Engineer: A tryptophan sits in a loop at this site on the target, an extradiol dioxygenase from an Acidobacteriota bacterium.

The target sequence is MINGAHVVLASKNPDADHAFFRDVLKLSSIDLDGSYVIIRLPESEASIHPTDGEVPHHELYFLCDDINAFTADMKGRGVECGEIRDQGWGILVTITLPSGSPLQVYQARYKRPSESD

The starting minibinder is SKKAEFERSQAKVSEMYNELKERPSSYTPEQQELKKEIEDLFQEIFIIELYLYPAFKKGWINGLPQSKEQEKEREKKMAELFRKYDRLKELVDQ

Backbone model:
């Protein structure tokens, strides 16, 4: 039986991005033999959406409880943040990781699966 | 445009949702039941909007064959939402 998901984040600067996840996002991790790091992700969910012929792909979004508080905290730490965008189903911001990679974060307006337990 | 119309309705639903969250919680049992129906409709609409999000990200969601049924369902649910929301406001203002 499937019992988890493992997400691979290809980065031009893995050490800096790992430090960001650990120190700024406060996500714990394990260090395998000094070089390989596995980050513990929070409770997660997936949705399956239609596409109009583009190559099938997967995207990663993080969720937060309060997008305004999250964005203010990131800005206070000097993190580059885009505009907060309200999409109805969620309120989103894109932040820039140390590697230059974008990371989308949103506050959900729908009841998450974990909240139905 | 159809995209602009979708964006306006999405913004309207979001405004209504935020307004409902800010209302006092001293409802009669009848008003509380109607409020729960409205909350369920918001949840249903948000799930459809999430489902449609990647198509919208490409600039236009209307006309995709696989999303056409969901677009119709969203319109139906919004009409029901607007009617029930107006009714709740009438009952509260009495």

How do they meet?

Analyst: Mainly through the binder's second helix, which lies against that tryptophan, Trp89, and the target's His49 and Tyr110. Every structure and effect on binding here is a computer model's judgment, not a measurement.

Engineer: What about serine 14 to threonine in helix 1, with isoleucine 47 to aspartate in helix 2?

Analyst: That mutant is predicted to bind worse. Ser14 hydrogen-bonds to the target's Arg109 and Ile47 rests on its Tyr110, but the mutant has no reliable placement. Either mutation could be responsible.

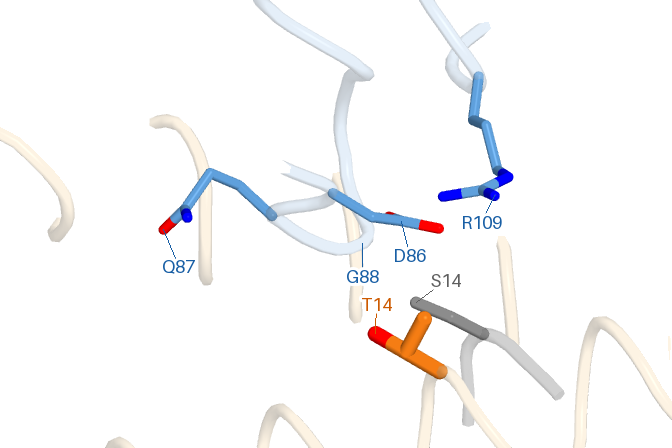
Serine 14 to threonine near the target's Gln87 and Arg109, with the old side chain gray, the new orange and target residues blue. Dashes in these pictures mark polar contacts in a single prediction; the text follows the consensus of the predictions, so the two can differ.

Engineer: Leucine 50 to tryptophan and tyrosine 51 to aspartate in helix 2, plus leucine 64 to asparagine in the following loop?

Analyst: It is inferior by the score. Originally Leu50 meets the target's His49, Trp89 and Tyr110, Tyr51 its Pro50, and Leu64 its Asp52. The mutant's position is too uncertain to show what replaces those contacts.

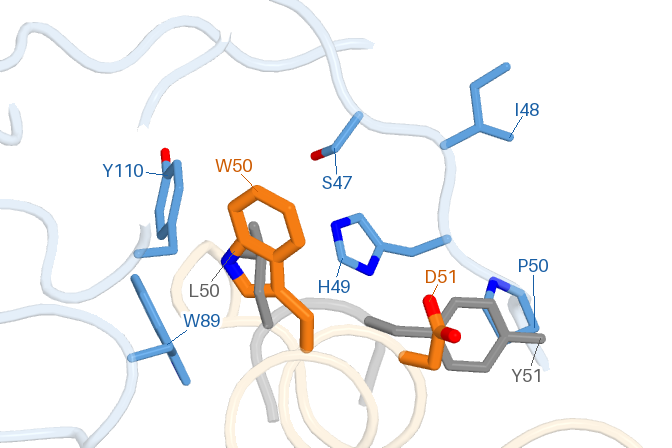
Leucine 50 to tryptophan and tyrosine 51 to aspartate, with the target's His49, Pro50 and Trp89.

Engineer: Leucine 50 to glutamine?

Analyst: Predicted binding worsens, and no dependable arrangement emerges. A polar amide probably suits the surrounding target rings less well than leucine's hydrocarbon.

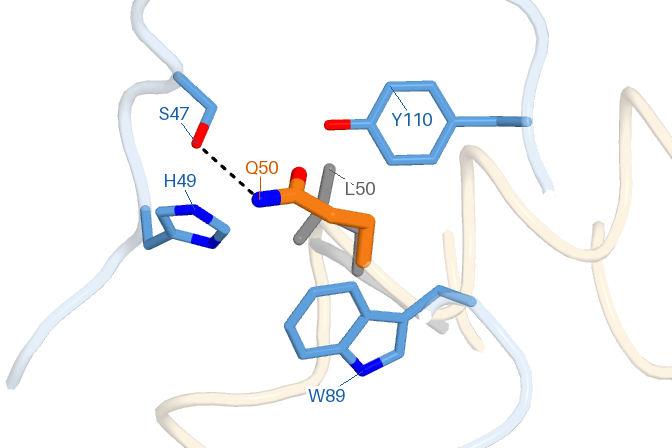
Leucine 50 to glutamine, with the target's His49, Trp89 and Tyr110.

Engineer: Glutamine 10 to isoleucine, in helix 1?

Analyst: The score is about level, so the baseline stays. Isoleucine still touches the target's Gln87 but gives up Gly88 and a hydrogen bond to Gln87's backbone. New hydrogen bonds from the binder's Glu49 and Tyr51 may compensate.

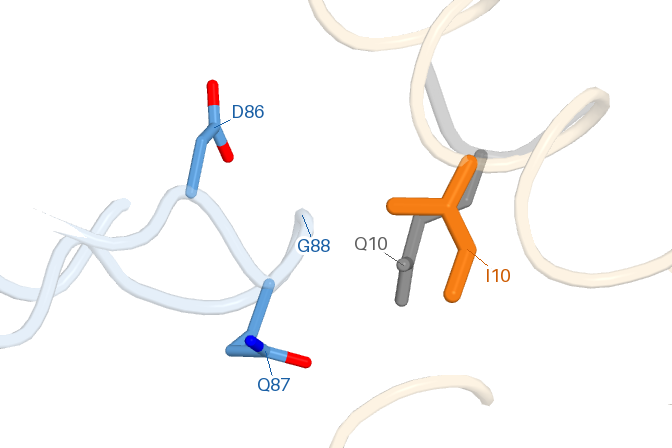
Glutamine 10 to isoleucine, with the target's Gln87 and Gly88.

Engineer: Phenylalanine 46 to tryptophan and glutamate 49 to methionine, both in helix 2?

Analyst: The pair is predicted to bind worse. Both original residues lean on the target's Trp89, and Phe46 also on Gly88 and Arg109. The larger ring might crowd that surface, but the mutant cannot be placed well enough to tell.

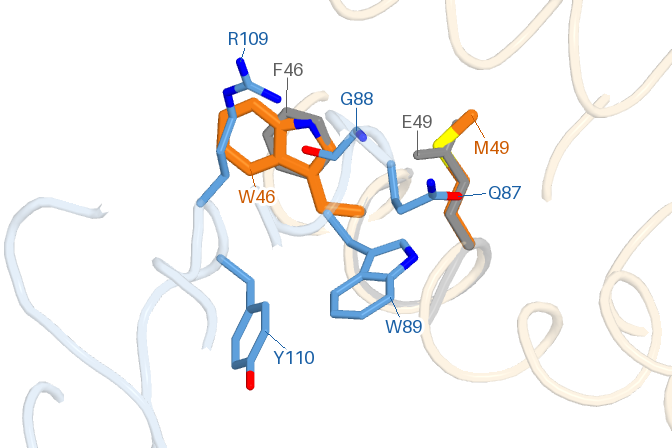
Phenylalanine 46 to tryptophan and glutamate 49 to methionine, with the target's Gly88, Trp89 and Arg109.

Engineer: Leucine 50 to tryptophan, tyrosine 51 to aspartate and, in the loop, glycine 63 to lysine?

Analyst: This is inferior by the score, with uncertain docking. Gly63 has no consistent target contact to lose, so suspicion falls on the helix mutations, though neither is isolated.

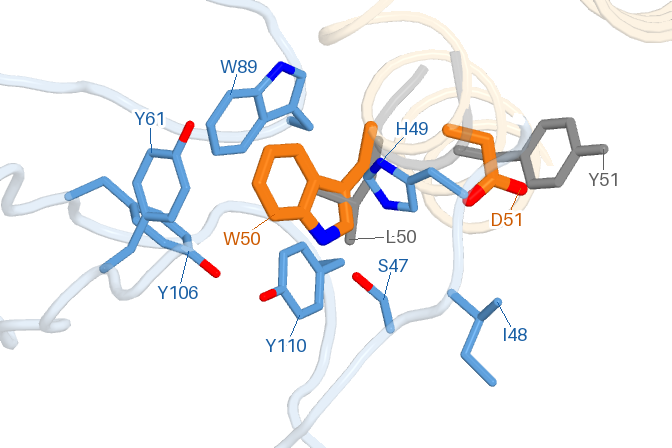
Leucine 50 to tryptophan and tyrosine 51 to aspartate, with the target's His49, Tyr61 and Trp89.

Engineer: Leucine 50 to tryptophan, lysine 58 to asparagine in helix 2, and leucine 64 to asparagine?

Analyst: This mutant is predicted to bind better and becomes the baseline. Trp50 keeps leucine's contacts, including the backbone hydrogen bond to the target's His49, and also reaches its Tyr61 and Tyr106. A broad ring plausibly fills this aromatic hollow more completely.

Asn58 gives up lysine's salt bridge to the target's Glu54 but lies against Glu54 and Asp52. Asn64 shifts to the target's Pro50 and hydrogen-bonds to its Thr51 backbone, while the binder's loop backbone gains hydrogen bonds to Asp52. The mutations share the credit.

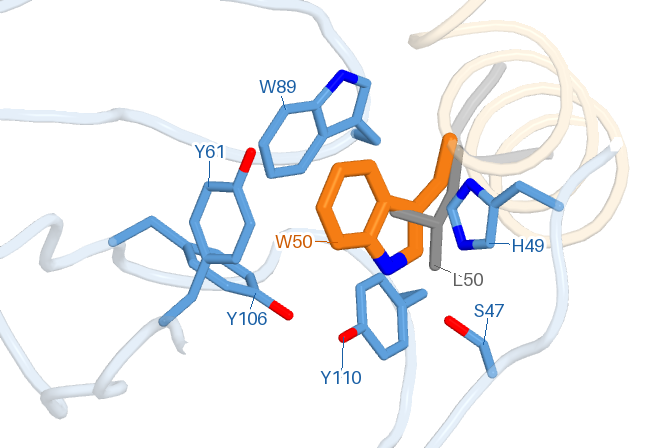
Leucine 50 to tryptophan, with the target's His49, Tyr61, Trp89, Tyr106 and Tyr110.

Engineer: Tyrosine 51 to aspartate alone?

Analyst: It is far inferior by the score, with no credible docking. A small, charged side chain presumably cannot replace the ring covering the target's Pro50. That may also explain the earlier setbacks containing Trp50.

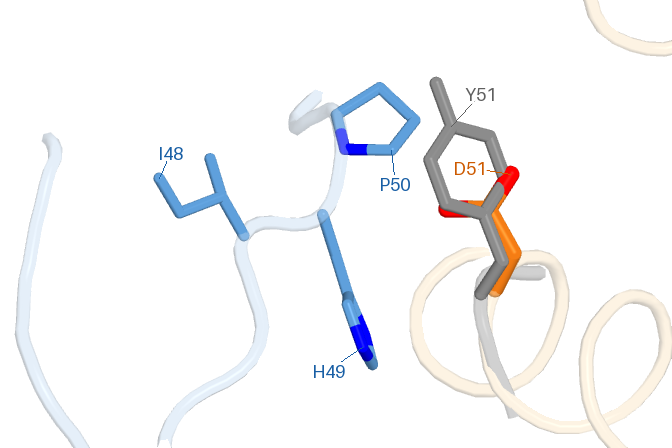
Tyrosine 51 to aspartate, with the target's Ile48, His49 and Pro50.

Engineer: Tyrosine 51 to aspartate, glycine 63 to lysine and, in the binder's helix 3, aspartate 86 to glutamate?

Analyst: Predicted binding is worse. Asp51 only grazes the target's Ile48, His49 and Pro50. Lys63 loses the backbone hydrogen bond that glycine makes to the target's Asp52 in this baseline, and the binder's Ile61 and Asn62 lose theirs. Position 86 makes no lasting contact either way.

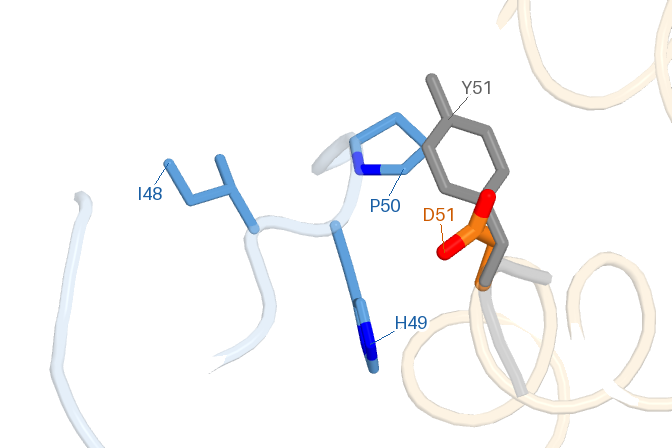
Tyrosine 51 to aspartate, beside the target's Ile48, His49 and Pro50.

Engineer: Tyrosine 17 to histidine in helix 1, with tyrosine 51 to aspartate?

Analyst: The prediction is for much worse binding. The tyrosines lie against the target's Arg109 and Pro50 respectively, and the mutant finds no convincing position. Asp51 alone does similar damage, so this says little about His17.

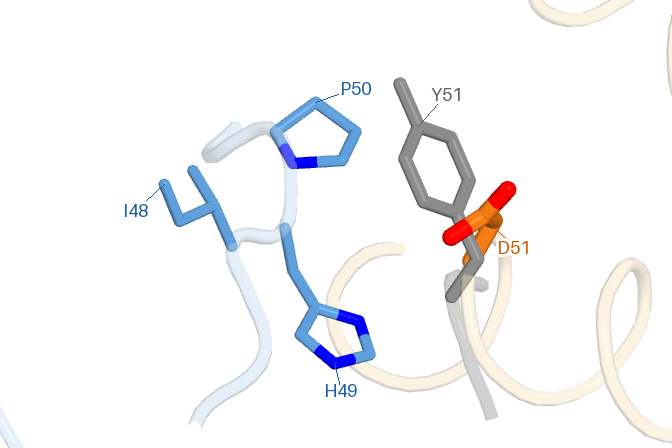
Tyrosine 51 to aspartate, near the target's His49 and Pro50.

Engineer: Isoleucine 47 to leucine, with tyrosine 51 to aspartate?

Analyst: It comes out inferior by the score, its placement unresolved. Ile47 only brushes the target's Tyr110 in this baseline, so losing the ring on Pro50 is the likelier cause.

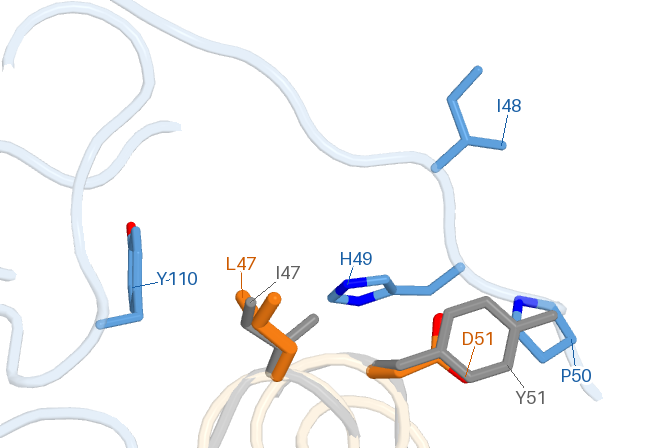
Tyrosine 51 to aspartate and isoleucine 47 to leucine, with the target's Pro50 and Tyr110.

Engineer: Glutamine 10 to isoleucine, with lysine 57 to arginine in helix 2?

Analyst: This is superior by the score, and both carry forward. Lys57 forms a salt bridge with the target's Glu59; arginine's broader charged group keeps it, adds Glu54 and hydrogen-bonds to Tyr61. Ile10 again retains only Gln87. Its earlier neutral result points toward arginine, but that was on a different baseline.

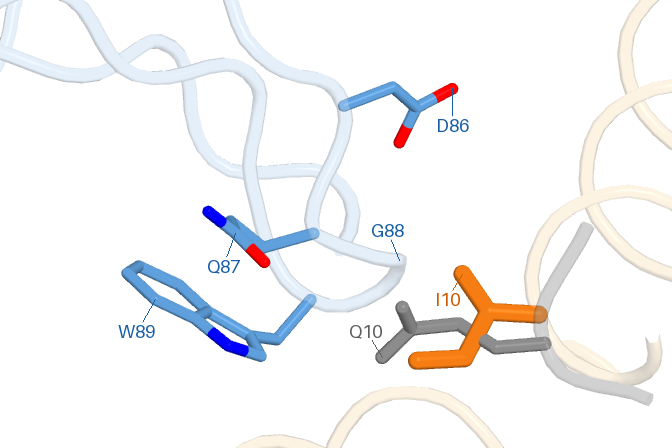
Glutamine 10 to isoleucine, with the target's Gln87, Gly88 and Trp89.

Engineer: Asparagine 18 to glutamate in helix 1, tyrosine 51 to arginine, and asparagine 64 to serine?

Analyst: Predicted binding is essentially unchanged, so the baseline stands. Glu18 turns a glancing contact with the target's Arg109 into a salt bridge. Arg51 lies on the target's His49 instead of Pro50, its long chain perhaps supplying packing that aspartate cannot. Ser64 hydrogen-bonds to the target's Asp52 instead of Thr51, while the binder's Ile61 and Asn62 lose backbone bonds to Asp52. Gains and losses may cancel.

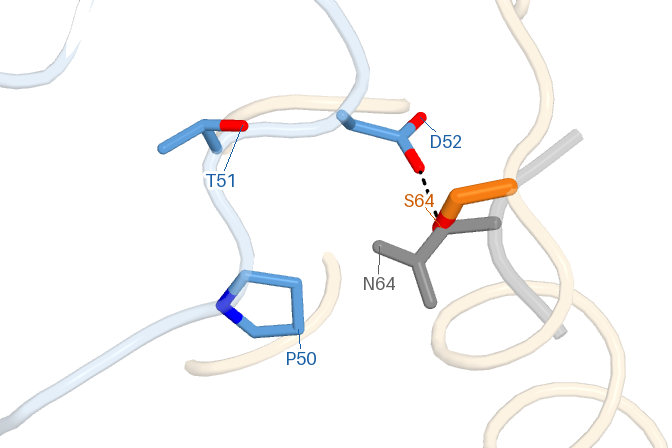
Asparagine 64 to serine, with the target's Pro50, Thr51 and Asp52.

Engineer: Isoleucine 10 to valine, phenylalanine 46 to arginine, and tryptophan 50 to tyrosine?

Analyst: The combination is predicted to bind far worse, and its orientation is unclear. Valine offers less surface to the target's Gln87, arginine could repel its Arg109, and tyrosine may underfill the aromatic hollow. Their effects cannot be separated.

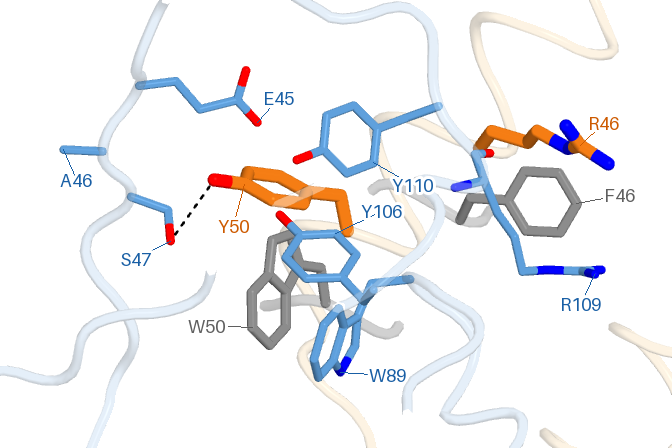
Tryptophan 50 to tyrosine and phenylalanine 46 to arginine, with the target's Trp89, Tyr106 and Arg109.

Engineer: Tyrosine 51 to aspartate, proline 54 to glycine, and alanine 55 to tyrosine, all in helix 2?

Analyst: By the score it is greatly inferior. These positions normally meet the target's Pro50, His49 and Asp52 respectively, but the mutant has no trustworthy fit. Asp51 could account for that by itself.

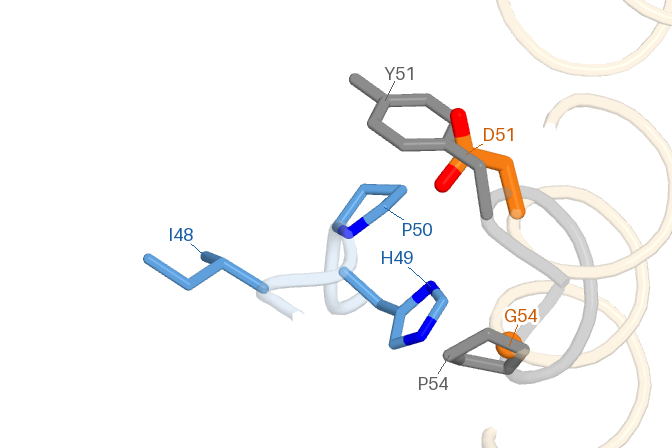
Tyrosine 51 to aspartate and proline 54 to glycine, with the target's His49 and Pro50.

Engineer: Tyrosine 17 to histidine alone?

Analyst: It is predicted to bind better and becomes the baseline. Where tyrosine simply rests against the target's Arg109, histidine hydrogen-bonds to it, as does the binder's Asn18. The binder's Gln43 and Asn62 each lose a hydrogen bond involving backbone, but the smaller polar ring seems a better partner for arginine.

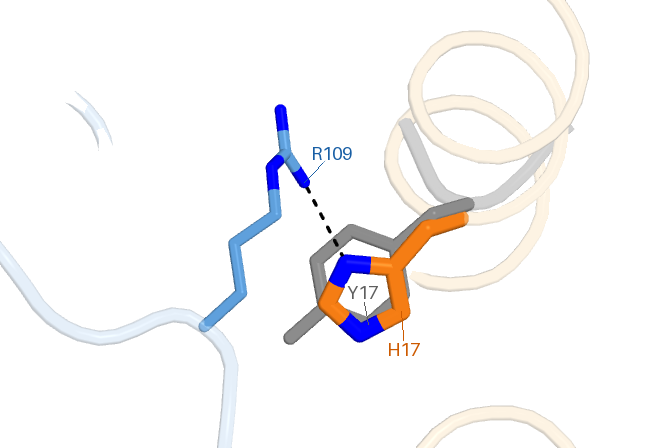
Tyrosine 17 to histidine, with the target's Arg109.

Engineer: Which design is best overall?

Analyst: That one, carrying Ile10, His17, Trp50, Arg57, Asn58 and Asn64. It is predicted to bind far better than the start, with a confidently modelled interface.

Its sequence is SKKAEFERSIAKVSEMHNELKERPSSYTPEQQELKKEIEDLFQEIFIIEWYLYPAFRNGWINGNPQSKEQEKEREKKMAELFRKYDRLKELVDQ

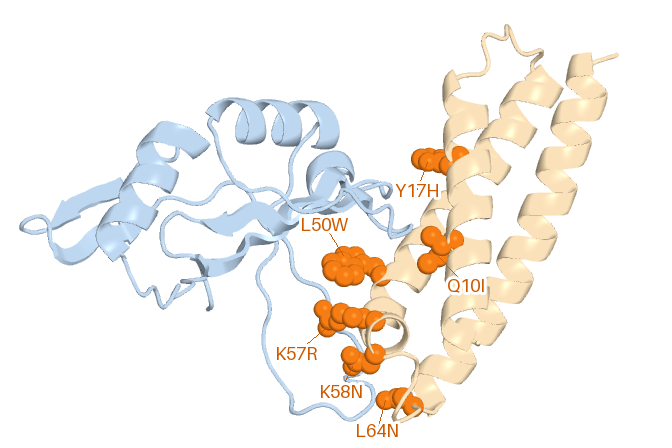
The final complex, target pale blue and binder pale orange, with side chains that differ from the start as orange spheres.

Engineer: What does this target want from a binder?

Analyst: The predictions favor a helix of well-placed rings: Trp50 in the hollow formed by the target's His49, Tyr61, Trp89, Tyr106 and Tyr110, flanked by Phe46 on its Gly88 and Arg109, Tyr51 on its Pro50, and Tyr53 on its Trp89. Around these, they favor Arg57 facing the target's Glu59, hydrogen-bonding side chains at binder positions 17 and 18 facing Arg109, and a loop that can hydrogen-bond to the target's Asp52. Trp50 and Arg57 are supported only in combinations, whereas His17 helps alone.

The clearest things to avoid are aspartate at binder position 51 and glutamine at 50, where the predictions call for substantial packing surface.